# Mutating a minibinder against a cyanobacterial response regulator

The target is a response regulator from Cyanophyceae, possibly a single domain of it.

Target sequence: MSQQVLLVEDDPNLCYILSLLLQQENTEFVAVTSARNAISHCQISRPDLIILDLELAGDEGFALLEWLDQHPPAKPIPVLIYTACDVEYQERLRLESHFTQVFTKGRISPMEFQERVHQLLAQAS

Starting minibinder sequence: NPITLGDKREAMRQARKLARRLRREGFHMYAEYLAAAVERLQKADPNDLAKEVITLRKLIEAVEASVRRAQQ

Predicted structure:
């Protein structure tokens, strides 16, 4: 039974690159390019992990986070925010929780990010 | 024709060459993605050799396309 990662990123080329980089046994990647499509997916299928870029074109990455807060699943879904923008200290405090971690592209190595994804998927099983 | 250890070495060589070029040109994140994939192939189980070589080749192509688009 495979685990599912929902990747929310508006650049399809980067979605493809990340899916290649993060692929592992028993893991399926579903990529969506907007918060609206991410919400629609979560209503049909529960991912084991969400990877979210806050810099979504046309939609704000915060919309998905607000929706999850207003519609908490019975089993919480971990969220890894992976974004190019610097997140200010107070905004980081607001976003980070037991189920949400914030990473800045270029400050965390891809290998460290891969390891965190692996750890969260192992914990979710 | 099956993927060989020669194919592994060549794919890794191409990825490292591209990563060095990308670092010089300021595409540091793409270079780090390639470096991570090279390490993954280096550590791959022999039974996964073909899959990992093909994955690295796809990554090289995807990165080159993304960089070319950014430079236009």

All structures and binding effects described here come from computation, not from experiment.

## V63L

V63L, in the binder's third helix, makes predicted affinity much lower. Val63 only grazes the target's Ile17. The longer leucine packs against that residue, but the binder's Tyr30 loses its own contact with it. The two side chains may be competing for limited space, so a larger hydrophobic group need not mean a better fit. The starting sequence remains the working design.

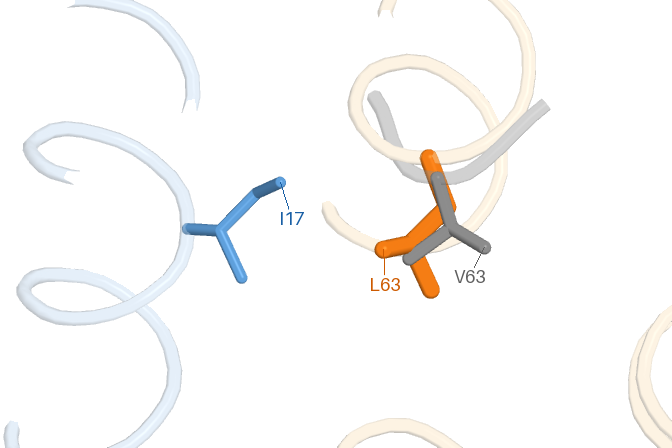
V63L beside the target's Ile17, with the old side chain in gray, the new one in orange and the target residue in blue. Each close-up shows one of several predicted models, with close polar atoms joined by dashes; a bond that most other predictions lack is treated as absent in the text.

## A44R

With A44R, in a binder loop, predicted affinity increases. Ala44 has no stable contact with the target, whereas arginine just reaches its Gln23. Elsewhere, binder residues Tyr33, Arg40 and Lys58 gain packing against the target's Tyr82, Leu21 and Tyr16, respectively, while the binder's Tyr30, Glu39 and Thr55 give up contacts. The arginine's own contact is so light that the benefit may come from this wider adjustment. The variant becomes the working design.

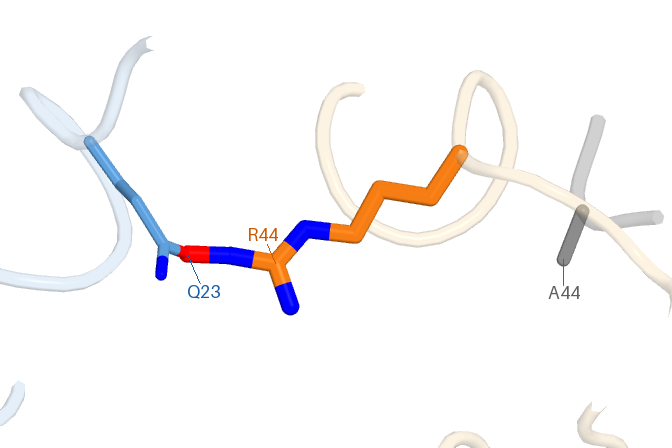
A44R near the target's Gln23, with the old binder laid onto the new pose.

## Y33E+L59D

The pair Y33E+L59D is predicted to be severely damaging. In the working design, Tyr33 of helix 2 lies against the target's Leu18, Leu21, Tyr82 and Pro110 and hydrogen-bonds to Tyr82. Leu59 of helix 3 covers the target's Ile17 and Leu20. The variant cannot be placed reliably on the target and is dropped. A likely reason is that carboxylates are costly to remove from water, and this largely nonpolar surface offers little in return.

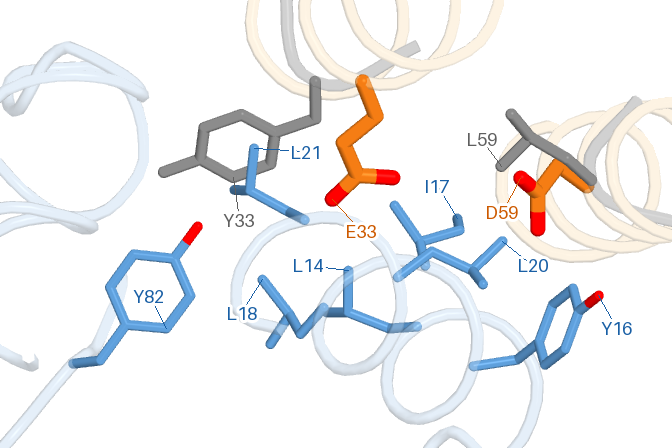
Y33E+L59D laid onto the earlier design's pose, among target residues including Ile17, Leu18, Leu20, Leu21 and Tyr82.

## R40K+A62P

R40K+A62P is far inferior by the score and is not kept. The binder's Arg40 donates hydrogen bonds to the target backbone at Leu21 and Gln23, and its Ala62 sits against the target's Asn13 and Ile17. No dependable binding pose remains after mutation. Proline may distort helix 3, since it lacks the amide hydrogen a helix relies on, and lysine has fewer donor groups than arginine. Their effects cannot be separated here.

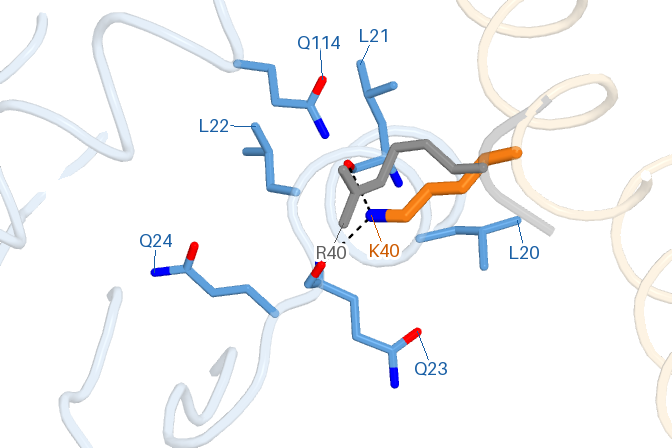
R40K with the target's Leu20 through Gln24 and Gln114.

## M29Q+E32I+Y33K+R44Y

Predicted affinity decreases sharply with M29Q+E32I+Y33K+R44Y. Beforehand, the binder's Met29 rests on the target's Lys105 and Gly106, Glu32 on its Pro110 and Tyr33 on its hydrophobic patch, while Arg44 brushes its Gln23. Afterwards the binder's placement is too uncertain to assign contacts. A charge at position 33 is again a plausible culprit, though any of the mutations could contribute. The working design stays as it is.

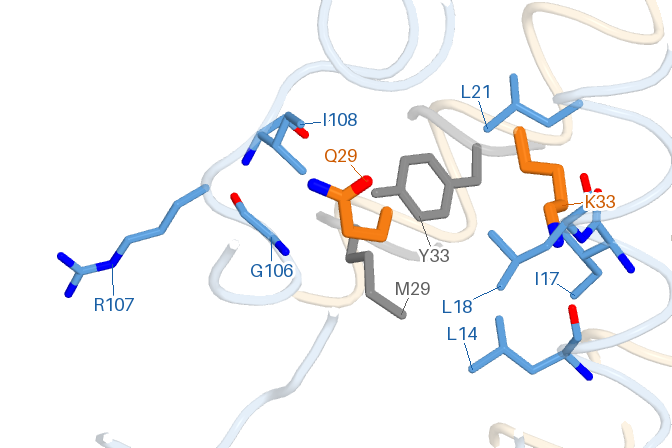
Y33K and M29Q laid onto the earlier design's pose, near target residues including Leu18, Leu21 and Gly106.

## Y33L+A37T

The modelled interface improves with Y33L+A37T, both in helix 2. Leu33 keeps the contact with the target's Pro110 but gives up the tyrosine's other packing and its hydrogen bond to Tyr82. One turn along the binder helix, Ala37 had only skimmed the target's Leu20 and Leu21, and threonine now packs against Leu20. The binder's Arg44 also settles against the target's Gln23.

The tyrosine is therefore replaceable, perhaps because leucine keeps the site nonpolar. Neither mutation can be credited alone, and both are carried forward.

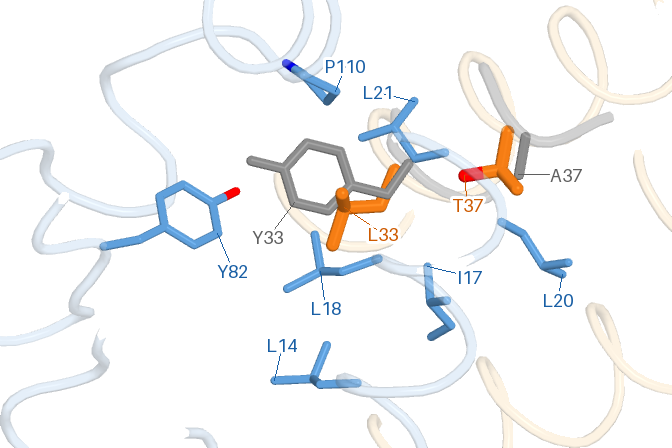
Y33L+A37T with target residues including Leu20, Leu21, Tyr82 and Pro110.

## A65D

A65D, in helix 3, is predicted to be tolerated, with no real gain. Alanine and aspartate both make only glancing contact with the target's Asn13, so the new charge can probably stay in water. The binder's Arg44 and Arg69 lose packing against the target's Gln23 and Asp10, respectively, at little apparent cost. The working design keeps Ala65.

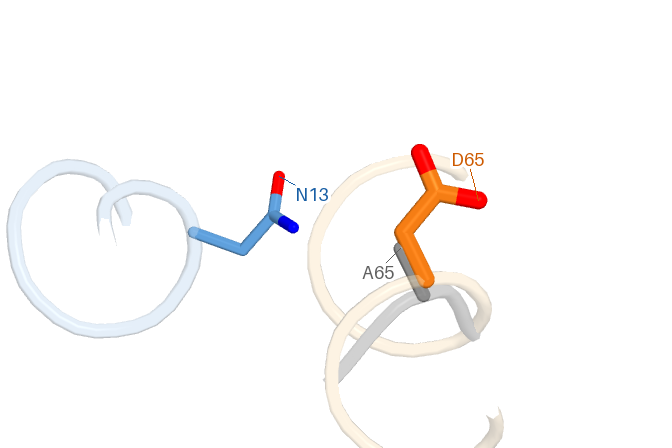
A65D next to the target's Asn13.

## M29F+A36D

M29F+A36D leaves predicted affinity essentially unchanged. Phe29 trades the methionine's contacts with the target's Lys105 and Gly106 for Leu18, Ile108, Ser109 and Pro110, and the binder's Tyr30 gains the target's Leu14 and Ile17. On the other side, Asp36 loses the alanine's packing against the target's Pro110 and Met111, and the binder's Thr37 and Arg40 release the target's Leu20 and Leu21. Gains and losses may be cancelling. The variant is not adopted.

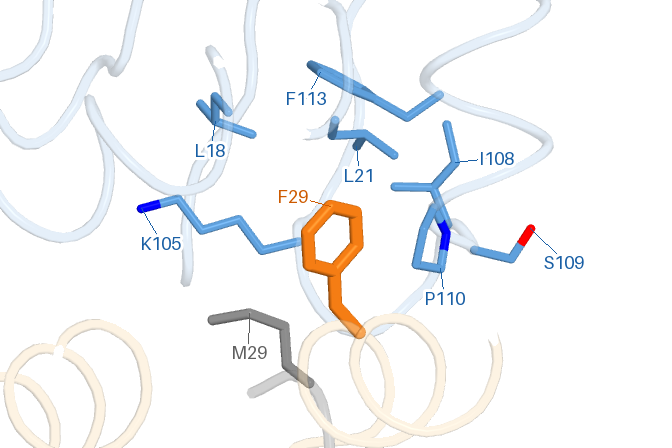
M29F among target residues including Leu18, Lys105, Ile108, Ser109 and Pro110.

## K58R

By the score, K58R is level with the working design. Either side chain reaches from helix 3 to lie against the target's Tyr16. Both offer a flexible hydrocarbon stem ending in a positive charge, which probably makes them interchangeable beside this ring. Lys58 stays.

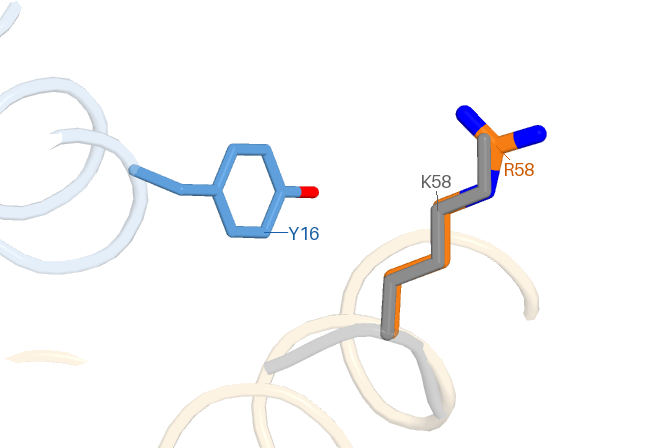
K58R beside the target's Tyr16.

## M29L+E32R+L33A+S66T

The modelled interface deteriorates badly with M29L+E32R+L33A+S66T. The binder shifts, bringing Leu29 and Arg32 against the target's Leu21 and Pro110, while Ala33 loses Pro110 and hardly reaches the target's Ile17 and Leu21. Thr66 preserves the serine's hydrogen bond to the target's Asp11. The binder's Ala36 and Thr37 lose packing, and Arg40 changes hydrogen-bond partners.

Shrinking residue 33 may remove a support for helix 2, although that mutation is not isolated. New contacts do not guarantee a better interface, and the variant is discarded.

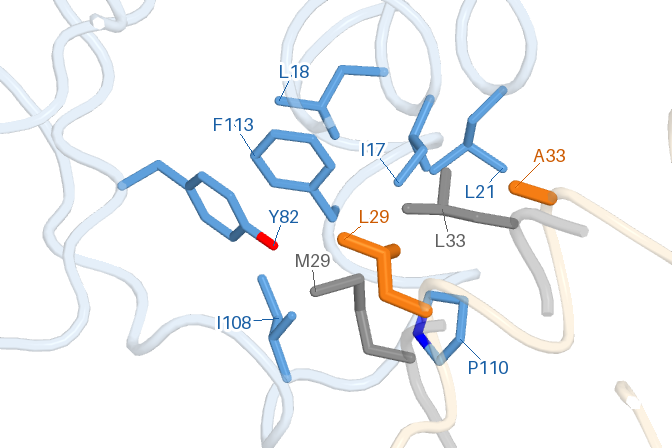
M29L and L33A near target residues including Ile17, Leu21, Tyr82 and Pro110, with the old binder laid onto the new pose.

## A36D

On its own, A36D gives a much lower predicted affinity. Ala36 fits against the target's Pro110 and Met111, nonpolar neighbours that probably suit a carboxylate poorly. Aspartate finds no lasting partner, the pose moves, and the binder's Leu33 and Thr37 come away from the target's Pro110 and Leu20. The working design retains alanine.

The same mutation was tolerated alongside M29F, which suggests that phenylalanine compensated for it there. A neutral pair can conceal a harmful member.

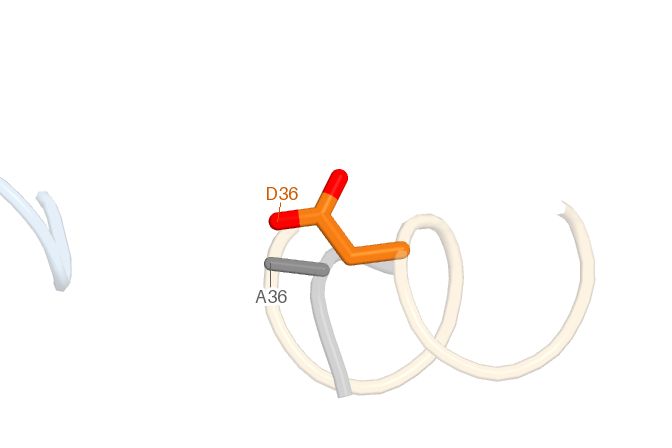
A36D with the old binder laid onto the new pose and no target residue close enough to be drawn.

## R69K

R69K is predicted to be roughly neutral. Near the end of helix 3, Arg69 forms salt bridges with the target's Asp10 and Asp11 and a hydrogen bond to the Asp10 backbone. Lysine retains only packing against Asp11. Exposed charge pairs often contribute little because water competes for both partners, which may explain the small effect. Arg69 remains in the working design.

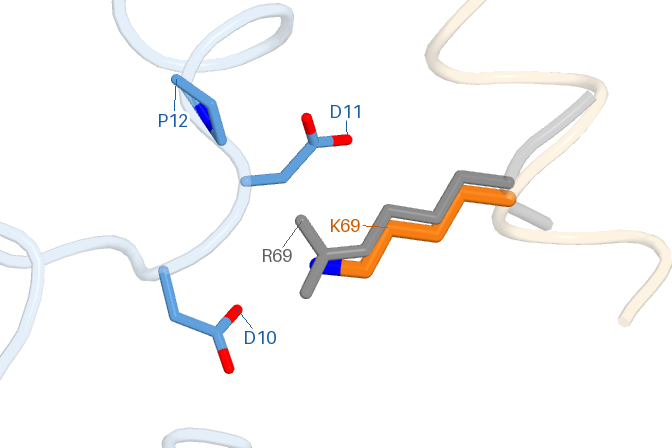
R69K with the target's Asp10, Asp11 and Pro12.

## M29F+E32D+R40N+R44E

Predicted affinity is higher with M29F+E32D+R40N+R44E. Asn40 keeps the arginine's hydrogen bonds to the target backbone at Leu21 and Gln23, and adds bonds to the target's Leu20 backbone and to Gln114. Its short amide can both donate and accept, which seems well suited to the end of a target helix, where backbone carbonyls are exposed.

Phe29 holds the target's Lys105 but not Gly106, and Asp32 stays on its Pro110. Glu44 gives up the arginine's contacts with the target's Leu20 and Gln23. The binder's Leu33 and Thr37 gain packing against the target's Ile17 and Leu21, while its Ala36 and Arg69 lose some. Asn40 is an appealing explanation, but the gain belongs to the whole set, which enters the working design.

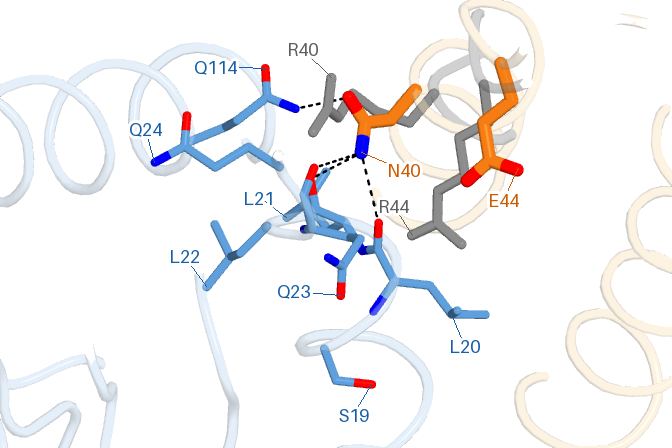
R40N and R44E with target residues including Leu20, Leu21, Gln23 and Gln114.

## L59E+A62G

L59E+A62G causes a steep decrease in predicted affinity. The binder's Leu59 and Ala62 normally share the target's Ile17, and also meet its Leu20 and Asn13, respectively. The variant has no trustworthy pose and is set aside. Glutamate brings charge to a hydrophobic site, while glycine removes a methyl group and tends to loosen helices. Either could be responsible, though the result echoes the earlier variant carrying Asp59.

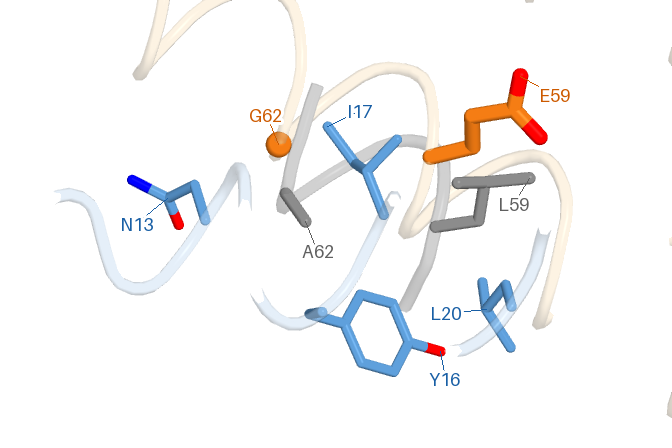
L59E+A62G with the target's Asn13, Tyr16, Ile17 and Leu20.

## K58V+A65Q

The variant K58V+A65Q is markedly inferior by the score. Val58 still meets the target's Tyr16 and Gln65 its Asn13, so the local contacts do not explain the drop. The losses appear on helix 2, where Thr37 leaves the target's Leu20 and Leu21 and Asn40 loses its bond to the Leu20 backbone. Valine is less favorable in helices and might alter how the binder sits, but this is conjecture. Neither mutation is kept.

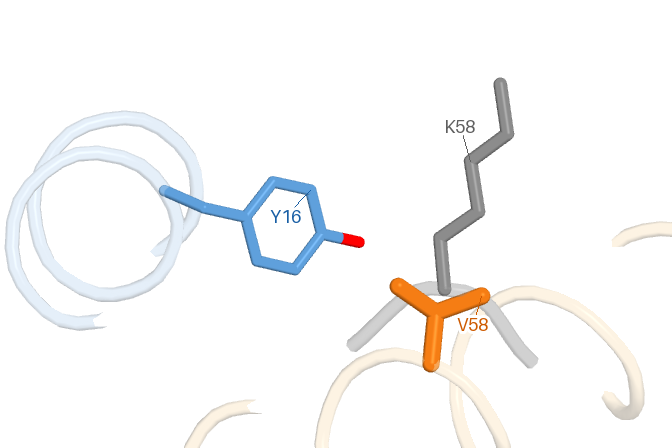
K58V beside the target's Tyr16.

## L33F+T37P+K58E+L59F

L33F+T37P+K58E+L59F is predicted to be highly damaging. Phe33 adds packing against the target's Leu18 and Leu21, Glu58 adds a hydrogen bond to its Tyr16, and Phe59 still covers its Ile17 and Leu20. However, Pro37 loses the threonine's contacts, and the binder's Asn40 loses its hydrogen bonds to the target backbone. Proline plausibly bends helix 2 and displaces Asn40, though the larger aromatic rings could also interfere. The working design is unchanged.

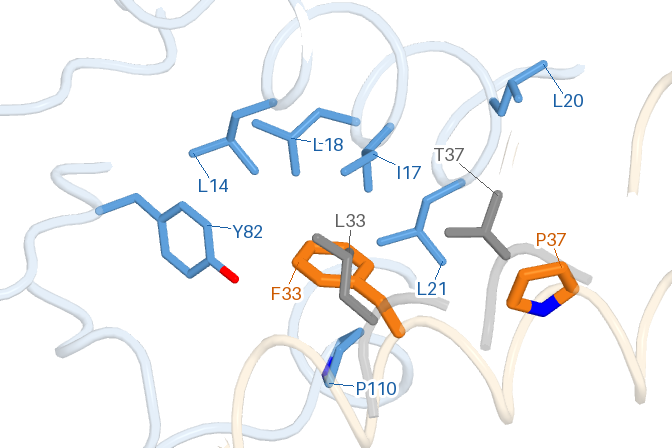
L33F and T37P among target residues including Ile17, Leu18, Leu20, Leu21 and Pro110.

## A65M+R69E

Predicted affinity holds about steady with A65M+R69E. Met65 lies against the target's Asn13, as alanine did. Glu69 loses all of the arginine's contacts with the target's Asp10 and Asp11. That even a charge reversal is tolerated here supports the inference from R69K that these salt bridges add little. The variant is not carried forward.

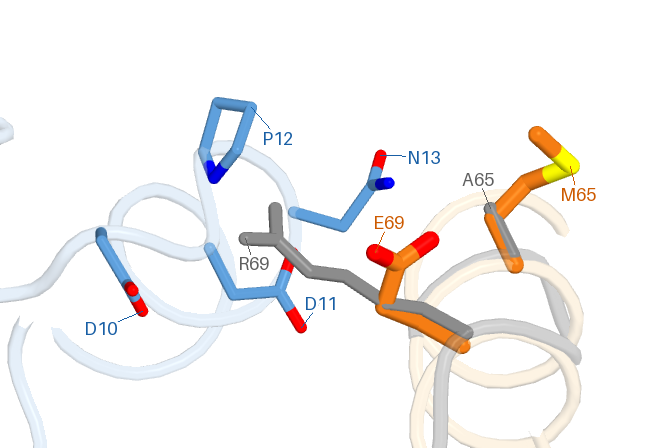
A65M+R69E with the target's Asp10, Asp11, Pro12 and Asn13.

## The final design: M29F+E32D+Y33L+A37T+R40N+A44E

The last working design is the best overall, with a confidently modelled interface and a predicted affinity far higher than at the start. Its position 44 arrives at glutamate by way of arginine.

Final sequence: NPITLGDKREAMRQARKLARRLRREGFHFYADLLAATVENLQKEDPNDLAKEVITLRKLIEAVEASVRRAQQ

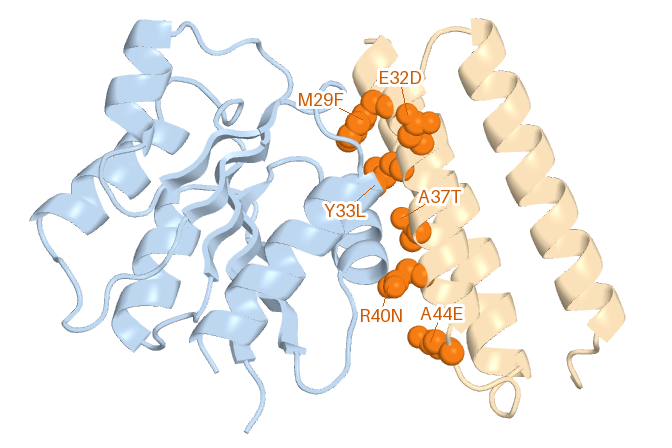
The whole final complex, with the target in pale blue, the binder in pale orange and side chains that differ from the start as orange spheres.

## What this target wants from a binder

The predictions favor uncharged side chains over the target's Ile17, Leu20, Leu21, Pro110 and Met111. Binder helix 2 supplies Leu33, Ala36 and Thr37, and helix 3 supplies Leu59, Ala62 and Val63. These are small or medium-sized residues, and fit appears to matter more than bulk. Beside this patch, the favored design uses Asn40 to hydrogen-bond with the target backbone at Leu20, Leu21 and Gln23 and with Gln114.

At the rim, the binder's Phe29 lies against the target's Lys105, and lysine or arginine at binder position 58 suits the target's Tyr16. Binder position 69 is permissive despite its salt bridges. Position 65 accepts aspartate or methionine in the variants tried, although glutamine paired with K58V fares poorly.

The predictions argue most directly against enlarging the binder's Val63 to leucine and against introducing Asp36 alone. On the evidence of combined mutations, they also disfavor charge at binder positions 33 and 59, trimming position 33 to alanine or 62 to glycine, and placing proline within either contacting helix.